Side-chain swaps in a minibinder against a Listeria BspA family protein

The target is a BspA family leucine-rich repeat surface protein from Listeria monocytogenes.

Target sequence: TPSLTDISRMVTLCRKLSELDVSGLNTSSVTNMYAAFSNTNSLKELDISNFDTSSVTDMSYMFSYCTSLEELDLSTFDTSSVTNMGMMFNGCTALKSLYLDNFTTAKTMTDMF

Starting minibinder, 81 residues: MRELFELYKKIMKEEYTEEDLDAQDEAIDKLEKEEGISASKFMIILFLMRIEVKGMGGLSKEEAEKKFEEMYEEAEKKYLN

All structures and binding outcomes described here are computational predictions, not experimental measurements.

The L21E/I28L/L48S variant is predicted to bind far worse than the starting design. In the starting binder, Leu21 rests against target Leu13 and Arg15, Ile28 meets target Cys14 and Lys16, and Leu48 grazes target Leu4 and Leu25. The variant cannot be placed reliably on the target. A charge in place of the nonpolar Leu21 is one plausible cause, although the three effects cannot be separated.

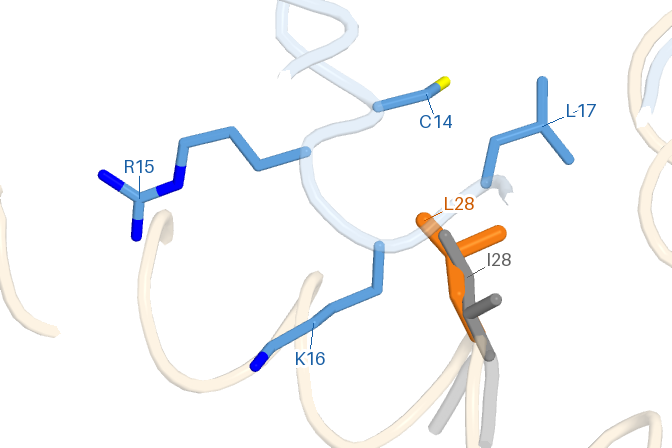
The I28L swap near target Cys14 and Lys16, with the old side chain in gray, the new one in orange and target residues in blue. Only one of the repeated predictions is pictured each time, with dashes for its possible hydrogen bonds; only those that persist from model to model count as bonds in the text.

With Q24E/I44V, predicted affinity is essentially unchanged, and the starting design is retained. Binder position 24 only skims target residues 13 to 15 as either glutamine or glutamate. The shorter Val44 gives up the packing of Ile44 against target Met10 and Leu20, while binder Ile11 gains contact with target Leu13, which may compensate.

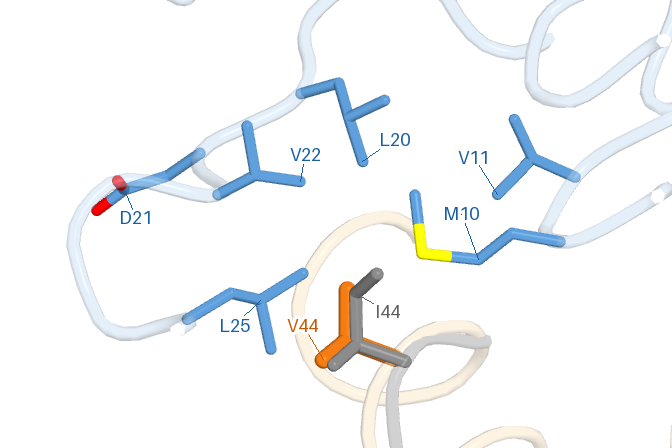
The I44V swap beside target Met10, Leu20 and Asp21.

The combination L21E/A39P/I44Q is predicted to be severely damaging. It puts polar groups where binder Leu21 covered target Leu13 and binder Ile44 covered target Met10 and Leu20. Proline, replacing an alanine at the edge of target Leu17, could also disturb the binder's third helix. No dependable complex emerges to distinguish these explanations.

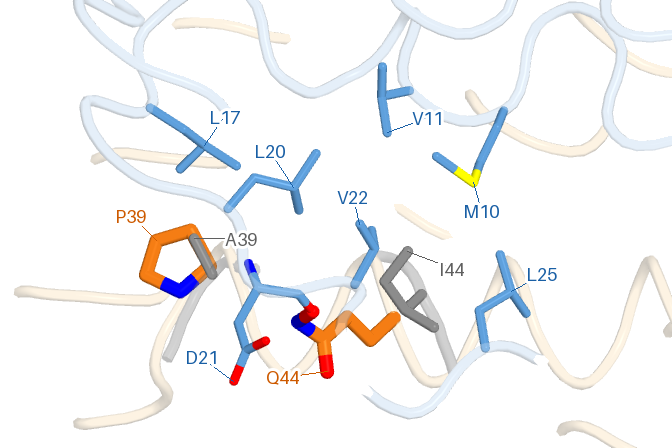
The I44Q and A39P swaps with target Met10, Leu17 and Leu20.

The E14K/L21I pair is predicted to be tolerated, with no clear gain, and is not carried forward. Binder Lys14 replaces a salt bridge to target Arg9 with contact between like charges. Ile21 still lies against target Leu13 and Arg15, though the backbone hydrogen bond to Arg15 is lost. New contacts, including a hydrogen bond from binder Ser38 to target Glu19, may offset these costs.

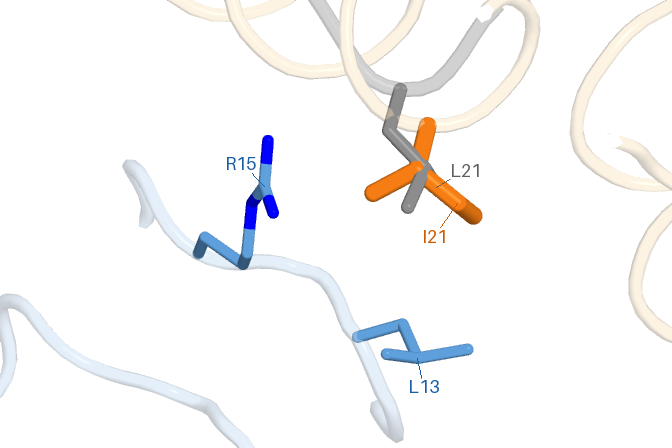
The L21I swap next to target Leu13 and Arg15.

For D22K/A39F/S40F, predicted affinity decreases sharply. The binder loses the salt bridge from Asp22 to target Arg15, along with Ser40, which touched target Leu20 and hydrogen bonded to the backbone of target Asp21. Two phenyl rings may be too bulky near target Leu17 and Leu20, but the variant's placement is too uncertain to confirm crowding.

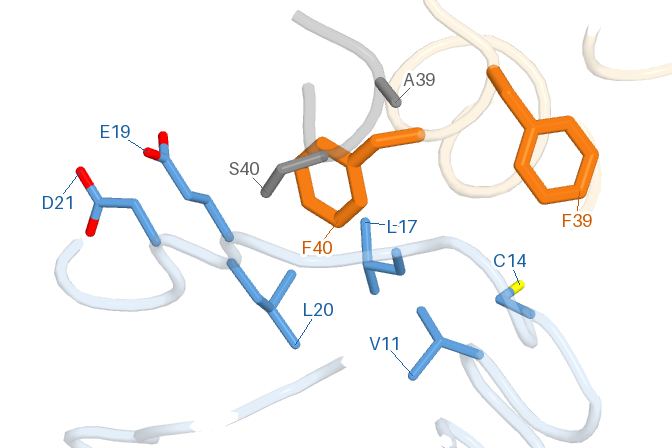
The S40F and A39F swaps near target Leu17, Glu19, Leu20 and Asp21.

Introducing L21Y/I28L is predicted to diminish binding greatly. The original binder side chains together cover the target stretch from Leu13 to Lys16, and no well-defined bound arrangement is found without them. Tyrosine adds bulk and leucine moves a branch point, suggesting that shape matters at one or both sites.

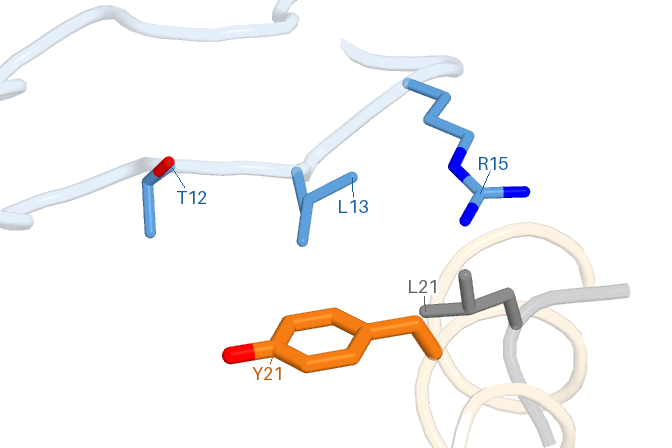
The L21Y swap with target Thr12, Leu13 and Arg15.

Predicted affinity is much lower for L21N/A39S/L48M. Binder Ala39 and Leu48 make only glancing contacts in the starting design, so suspicion falls mainly on position 21, where a small polar amide would cover target Leu13 poorly. This remains an inference, since the variant has no reliable docked structure.

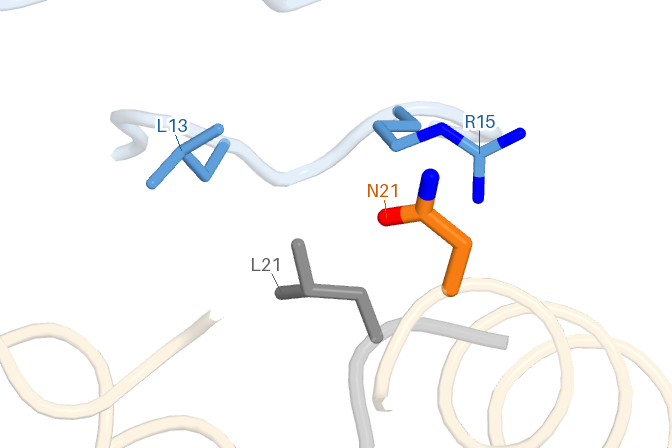
The L21N swap beside target Leu13 and Arg15.

The D29E/I51Q variant is predicted to bind better and becomes the best design so far. Binder Asp29 had no lasting contact, whereas the longer Glu29 reaches target Lys16. Gln51 preserves the contact of Ile51 with target Leu4, and its amide adds a hydrogen bond to the backbone of target Asp6, a useful kind of partner in a loop. Binder Ile28 and Ser40 also settle against target Leu17, and binder Leu48 against target Leu4, although Ser40 loses its bond to target Asp21. Either swap could account for the gain.

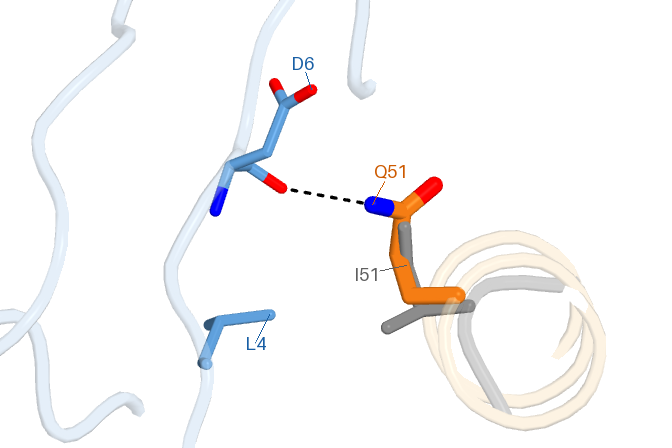
The I51Q swap next to target Leu4 and Asp6.

On this new background, Y16M/E32A/M43F is predicted to be highly damaging. Binder Tyr16 had leaned on target Leu13, and binder Met43 on target Cys14, where a rigid ring may fit less easily than a flexible chain. Removing binder Glu32 should ease repulsion from target Glu19, yet the variant has no convincing position on the target.

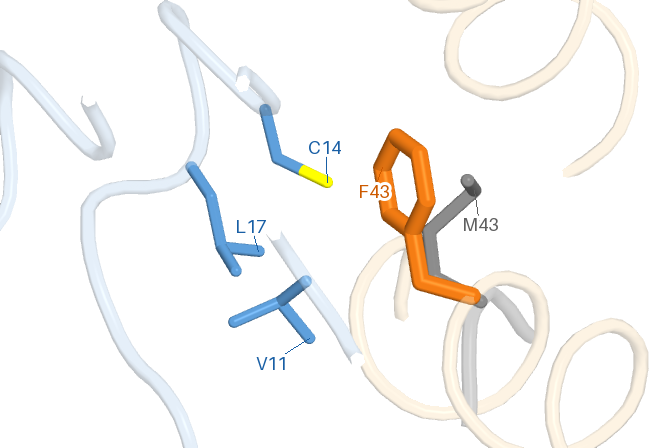
The M43F swap with target Val11, Cys14 and Leu17.

Predicted affinity decreases with L21I/E32D/A39G. Binder Ile21 keeps the contacts with target Leu13 and Arg15, Asp32 no longer sits close to target Glu19, and Gly39 still brushes target Leu17. Elsewhere, binder Ile11 loses a backbone hydrogen bond to target Arg9, and Ile28 leaves target Lys16. Because L21I appeared in a tolerated variant, the other swaps may be responsible, perhaps through glycine loosening the third helix.

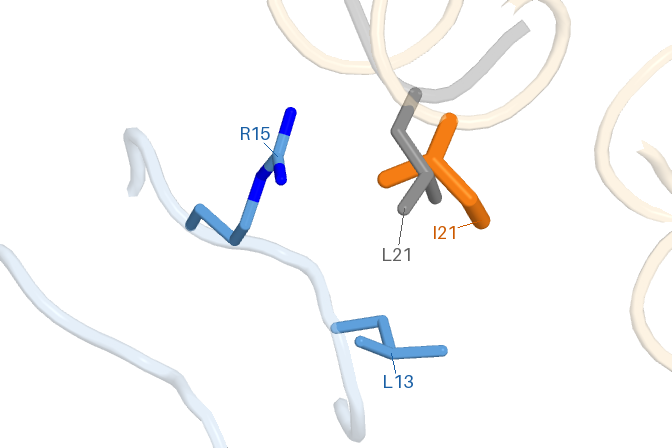
The L21I swap near target Leu13 and Arg15.

The Y8F/M49L/M71L swaps are predicted to boost binding, and they join D29E/I51Q in the best design so far. None of these binder positions has a persistent target contact before or after. Binder Met12 newly meets target Arg9, which might reflect altered packing among the binder's helices, but the contacts offer no direct explanation.

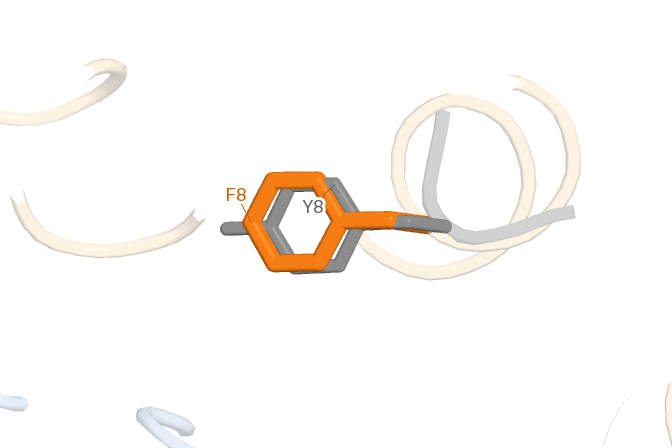
The Y8F swap, with no target residue close enough to be drawn.

Adding I45H/R50Y/G55A leaves predicted affinity about level, so these swaps are not kept. None of the three original binder residues steadily engages the target. Afterward, Ala55 contacts target Pro2 and Tyr50 grazes target Arg9, while His45 stays clear. Binder Gln51 gains packing against target Asp6, but Glu32 loses a hydrogen bond to target Ser18, and the changes may cancel.

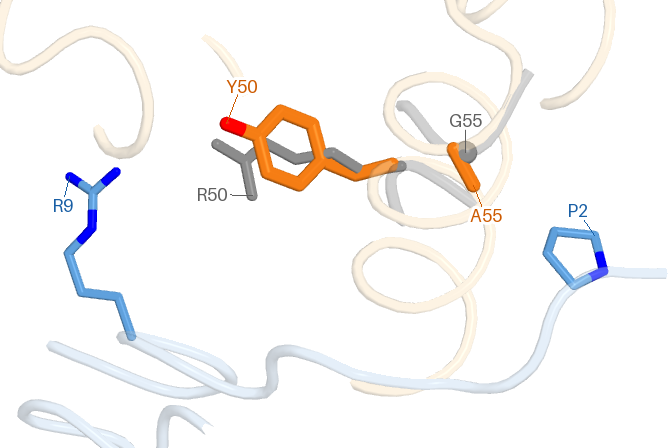
The G55A and R50Y swaps with target Pro2 and Arg9.

The L21D/D22A/E32S variant is predicted to bind much worse. It removes two binder partners of target Arg15, the nonpolar Leu21 and the salt-bridging Asp22, and shortens the side chain that reached target Ser18. No trustworthy complex is obtained. Aspartate at position 21 may complement arginine in charge, but it probably cannot replace the hydrocarbon surface of leucine.

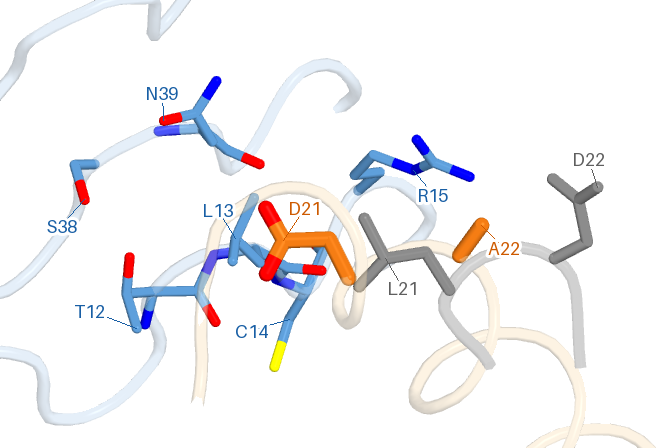
The L21D and D22A swaps, laid onto the earlier design's pose, near target Leu13 and Arg15.

With I11L/L21M/L48H, predicted affinity is far lower. Binder Met21 still touches target Leu13 and Arg15, but Leu11 trades a backbone hydrogen bond to target Arg9 for contact with target Thr12, and the more polar His48 keeps target Leu4 while losing Leu25. Binder Glu18 loses its salt bridge to target Arg15, and binder Met12 and Ile28 part from target Arg9 and Leu17, respectively. These scattered losses apparently outweigh a new salt bridge from binder Glu29 to target Lys16.

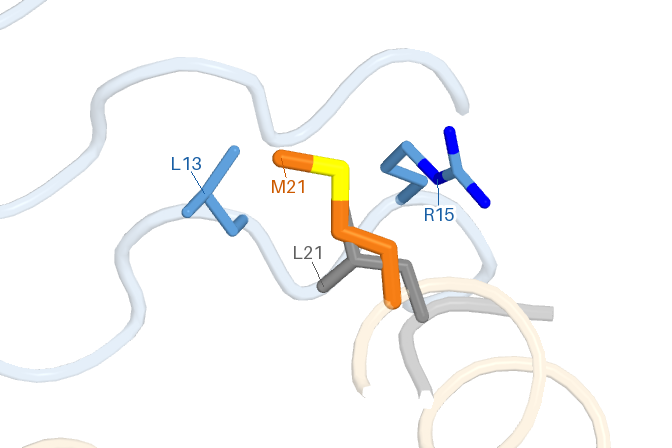
The L21M swap beside target Leu13 and Arg15.

Together, D25Q/S40R/M43W are predicted to diminish binding severely. Neutral glutamine cannot reproduce the salt bridge from binder Asp25 to target Arg15. Arginine and tryptophan also demand more room where binder Ser40 fitted against target Leu17 and Leu20, and Met43 against target Cys14. Both lost charge and crowding are plausible causes, though the bound geometry is unresolved.

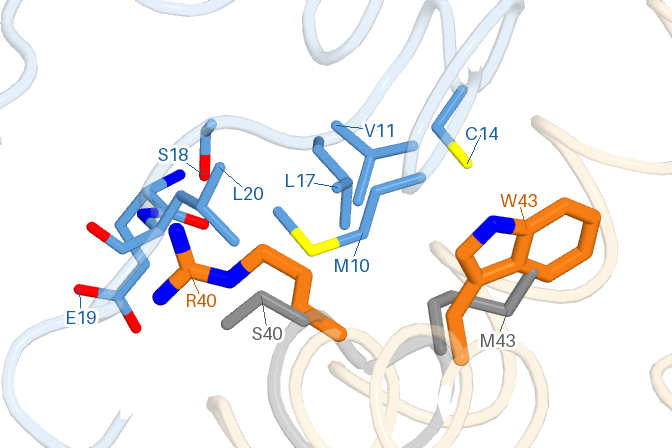
The S40R and M43W swaps, superimposed on the earlier design's pose, with target Cys14, Leu17 and Leu20.

The Y16N/F47Y/L48Y set is predicted to be very damaging. Binder position 16 loses the ring that lay on target Leu13. Tyr47 brings a hydroxyl to the site facing target Ile7 and Met10, and Tyr48 adds bulk at the site facing target Leu4 and Leu25. These nonpolar surfaces may accommodate such groups poorly, but no reliable placement is available to show it.

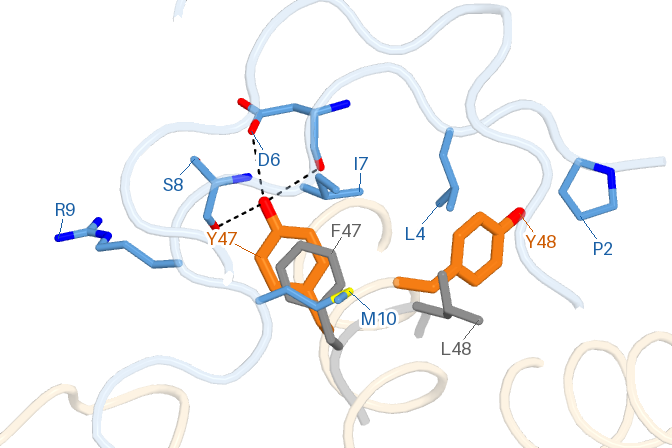
The F47Y and L48Y swaps near target Leu4, Ile7 and Met10.

Predicted affinity decreases steeply for L21W/I28M/L48M. Binder Trp21 retains target Leu13 and makes a backbone hydrogen bond to target Arg15, but no longer packs against that arginine. Met28 keeps target Cys14 while losing Lys16 and Leu17, whereas Met48 preserves the contacts of Leu48. Binder Ile11 and Met12 also lose contacts with target Arg9, and Tyr16 with target Leu13, possibly because the large indole displaces its neighbors.

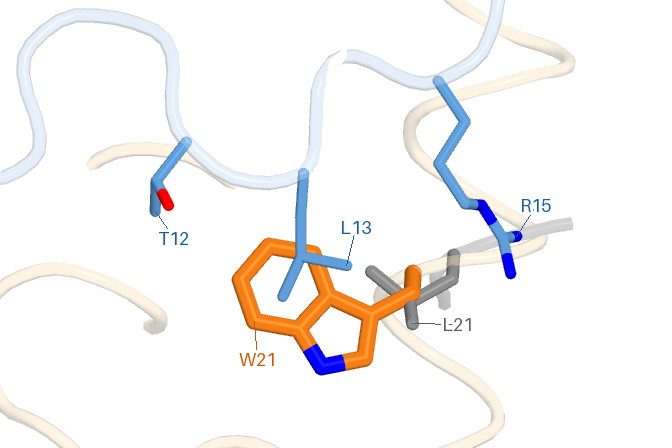
The L21W swap with target Thr12, Leu13 and Arg15.

The D22K/Q24N/R50Y variant is predicted to be advantageous, and all three swaps are kept. Where binder Gln24 made only slight contact, the shorter Asn24 hydrogen bonds to the backbone of target Leu13. Lys22 forfeits the salt bridge to target Arg15, and Tyr50 has no stable contact. Binder Ile11 exchanges its backbone bond to target Arg9 for packing against target Leu13, and Ser40 loses a bond to the backbone of target Glu19. The Asn24 bond is a plausible source of the gain, although no variant isolates it. The result also suggests that the phenylalanines were the main liability in D22K/A39F/S40F.

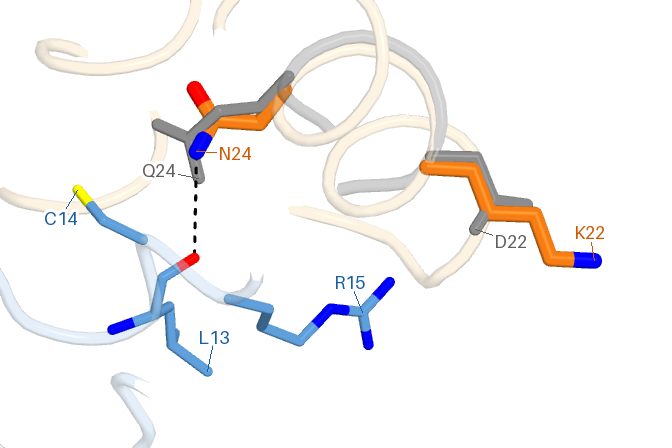
The Q24N and D22K swaps beside target Leu13, Cys14 and Arg15.

The best design overall carries Y8F/D22K/Q24N/D29E/M49L/R50Y/I51Q/M71L. It is predicted to bind far better than the starting design, and its interface is modelled with confidence.

Final sequence: MRELFELFKKIMKEEYTEEDLKANDEAIEKLEKEEGISASKFMIILFLLYQEVKGMGGLSKEEAEKKFEELYEEAEKKYLN

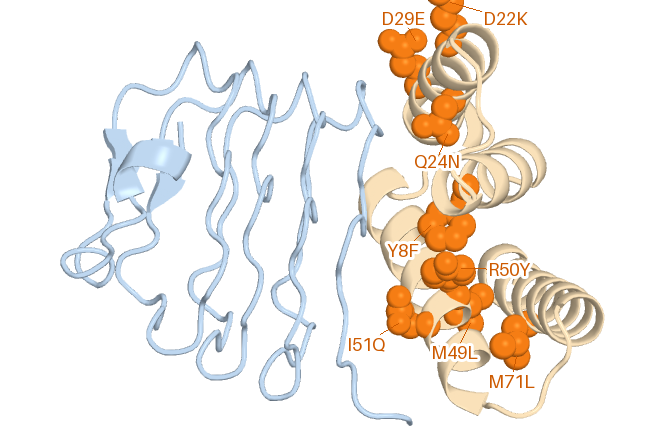
The whole final complex, with the target in pale blue, the binder in pale orange and side chains that differ from the start as orange spheres.

The predictions favor a binder that covers the target's Leu13 to Lys16 stretch with branched nonpolar side chains bordered by acids. On the binder's second helix, Leu21 and Ile28 supply the packing, Glu18 and Asp25 pair with target Arg15, and Glu29 reaches target Lys16, while an acid at position 22 appears dispensable. Isoleucine is the only replacement for Leu21 found in a tolerated variant. Acidic, amide, aromatic and methionine replacements all accompany large predicted losses, though always alongside other swaps. Nearby, binder Ile11 and Tyr16 help cover target Leu13, and binder Met12 and Glu14 engage target Arg9.

On the binder's third helix, the favored pattern is a small residue at position 40, facing target Leu17 and Leu20, followed by nonpolar Met43, Ile44, Phe47 and Leu48 against target Cys14, Leu20, Ile7 and Leu4, respectively. Predicted gains come with amides able to reach the target's loop backbone from positions 24 and 51, and with conservative nonpolar swaps away from the interface. The predictions argue against added bulk at binder positions 39, 40 and 43, and against polar or oversized replacements for the nonpolar residues at 21, 44, 47 and 48.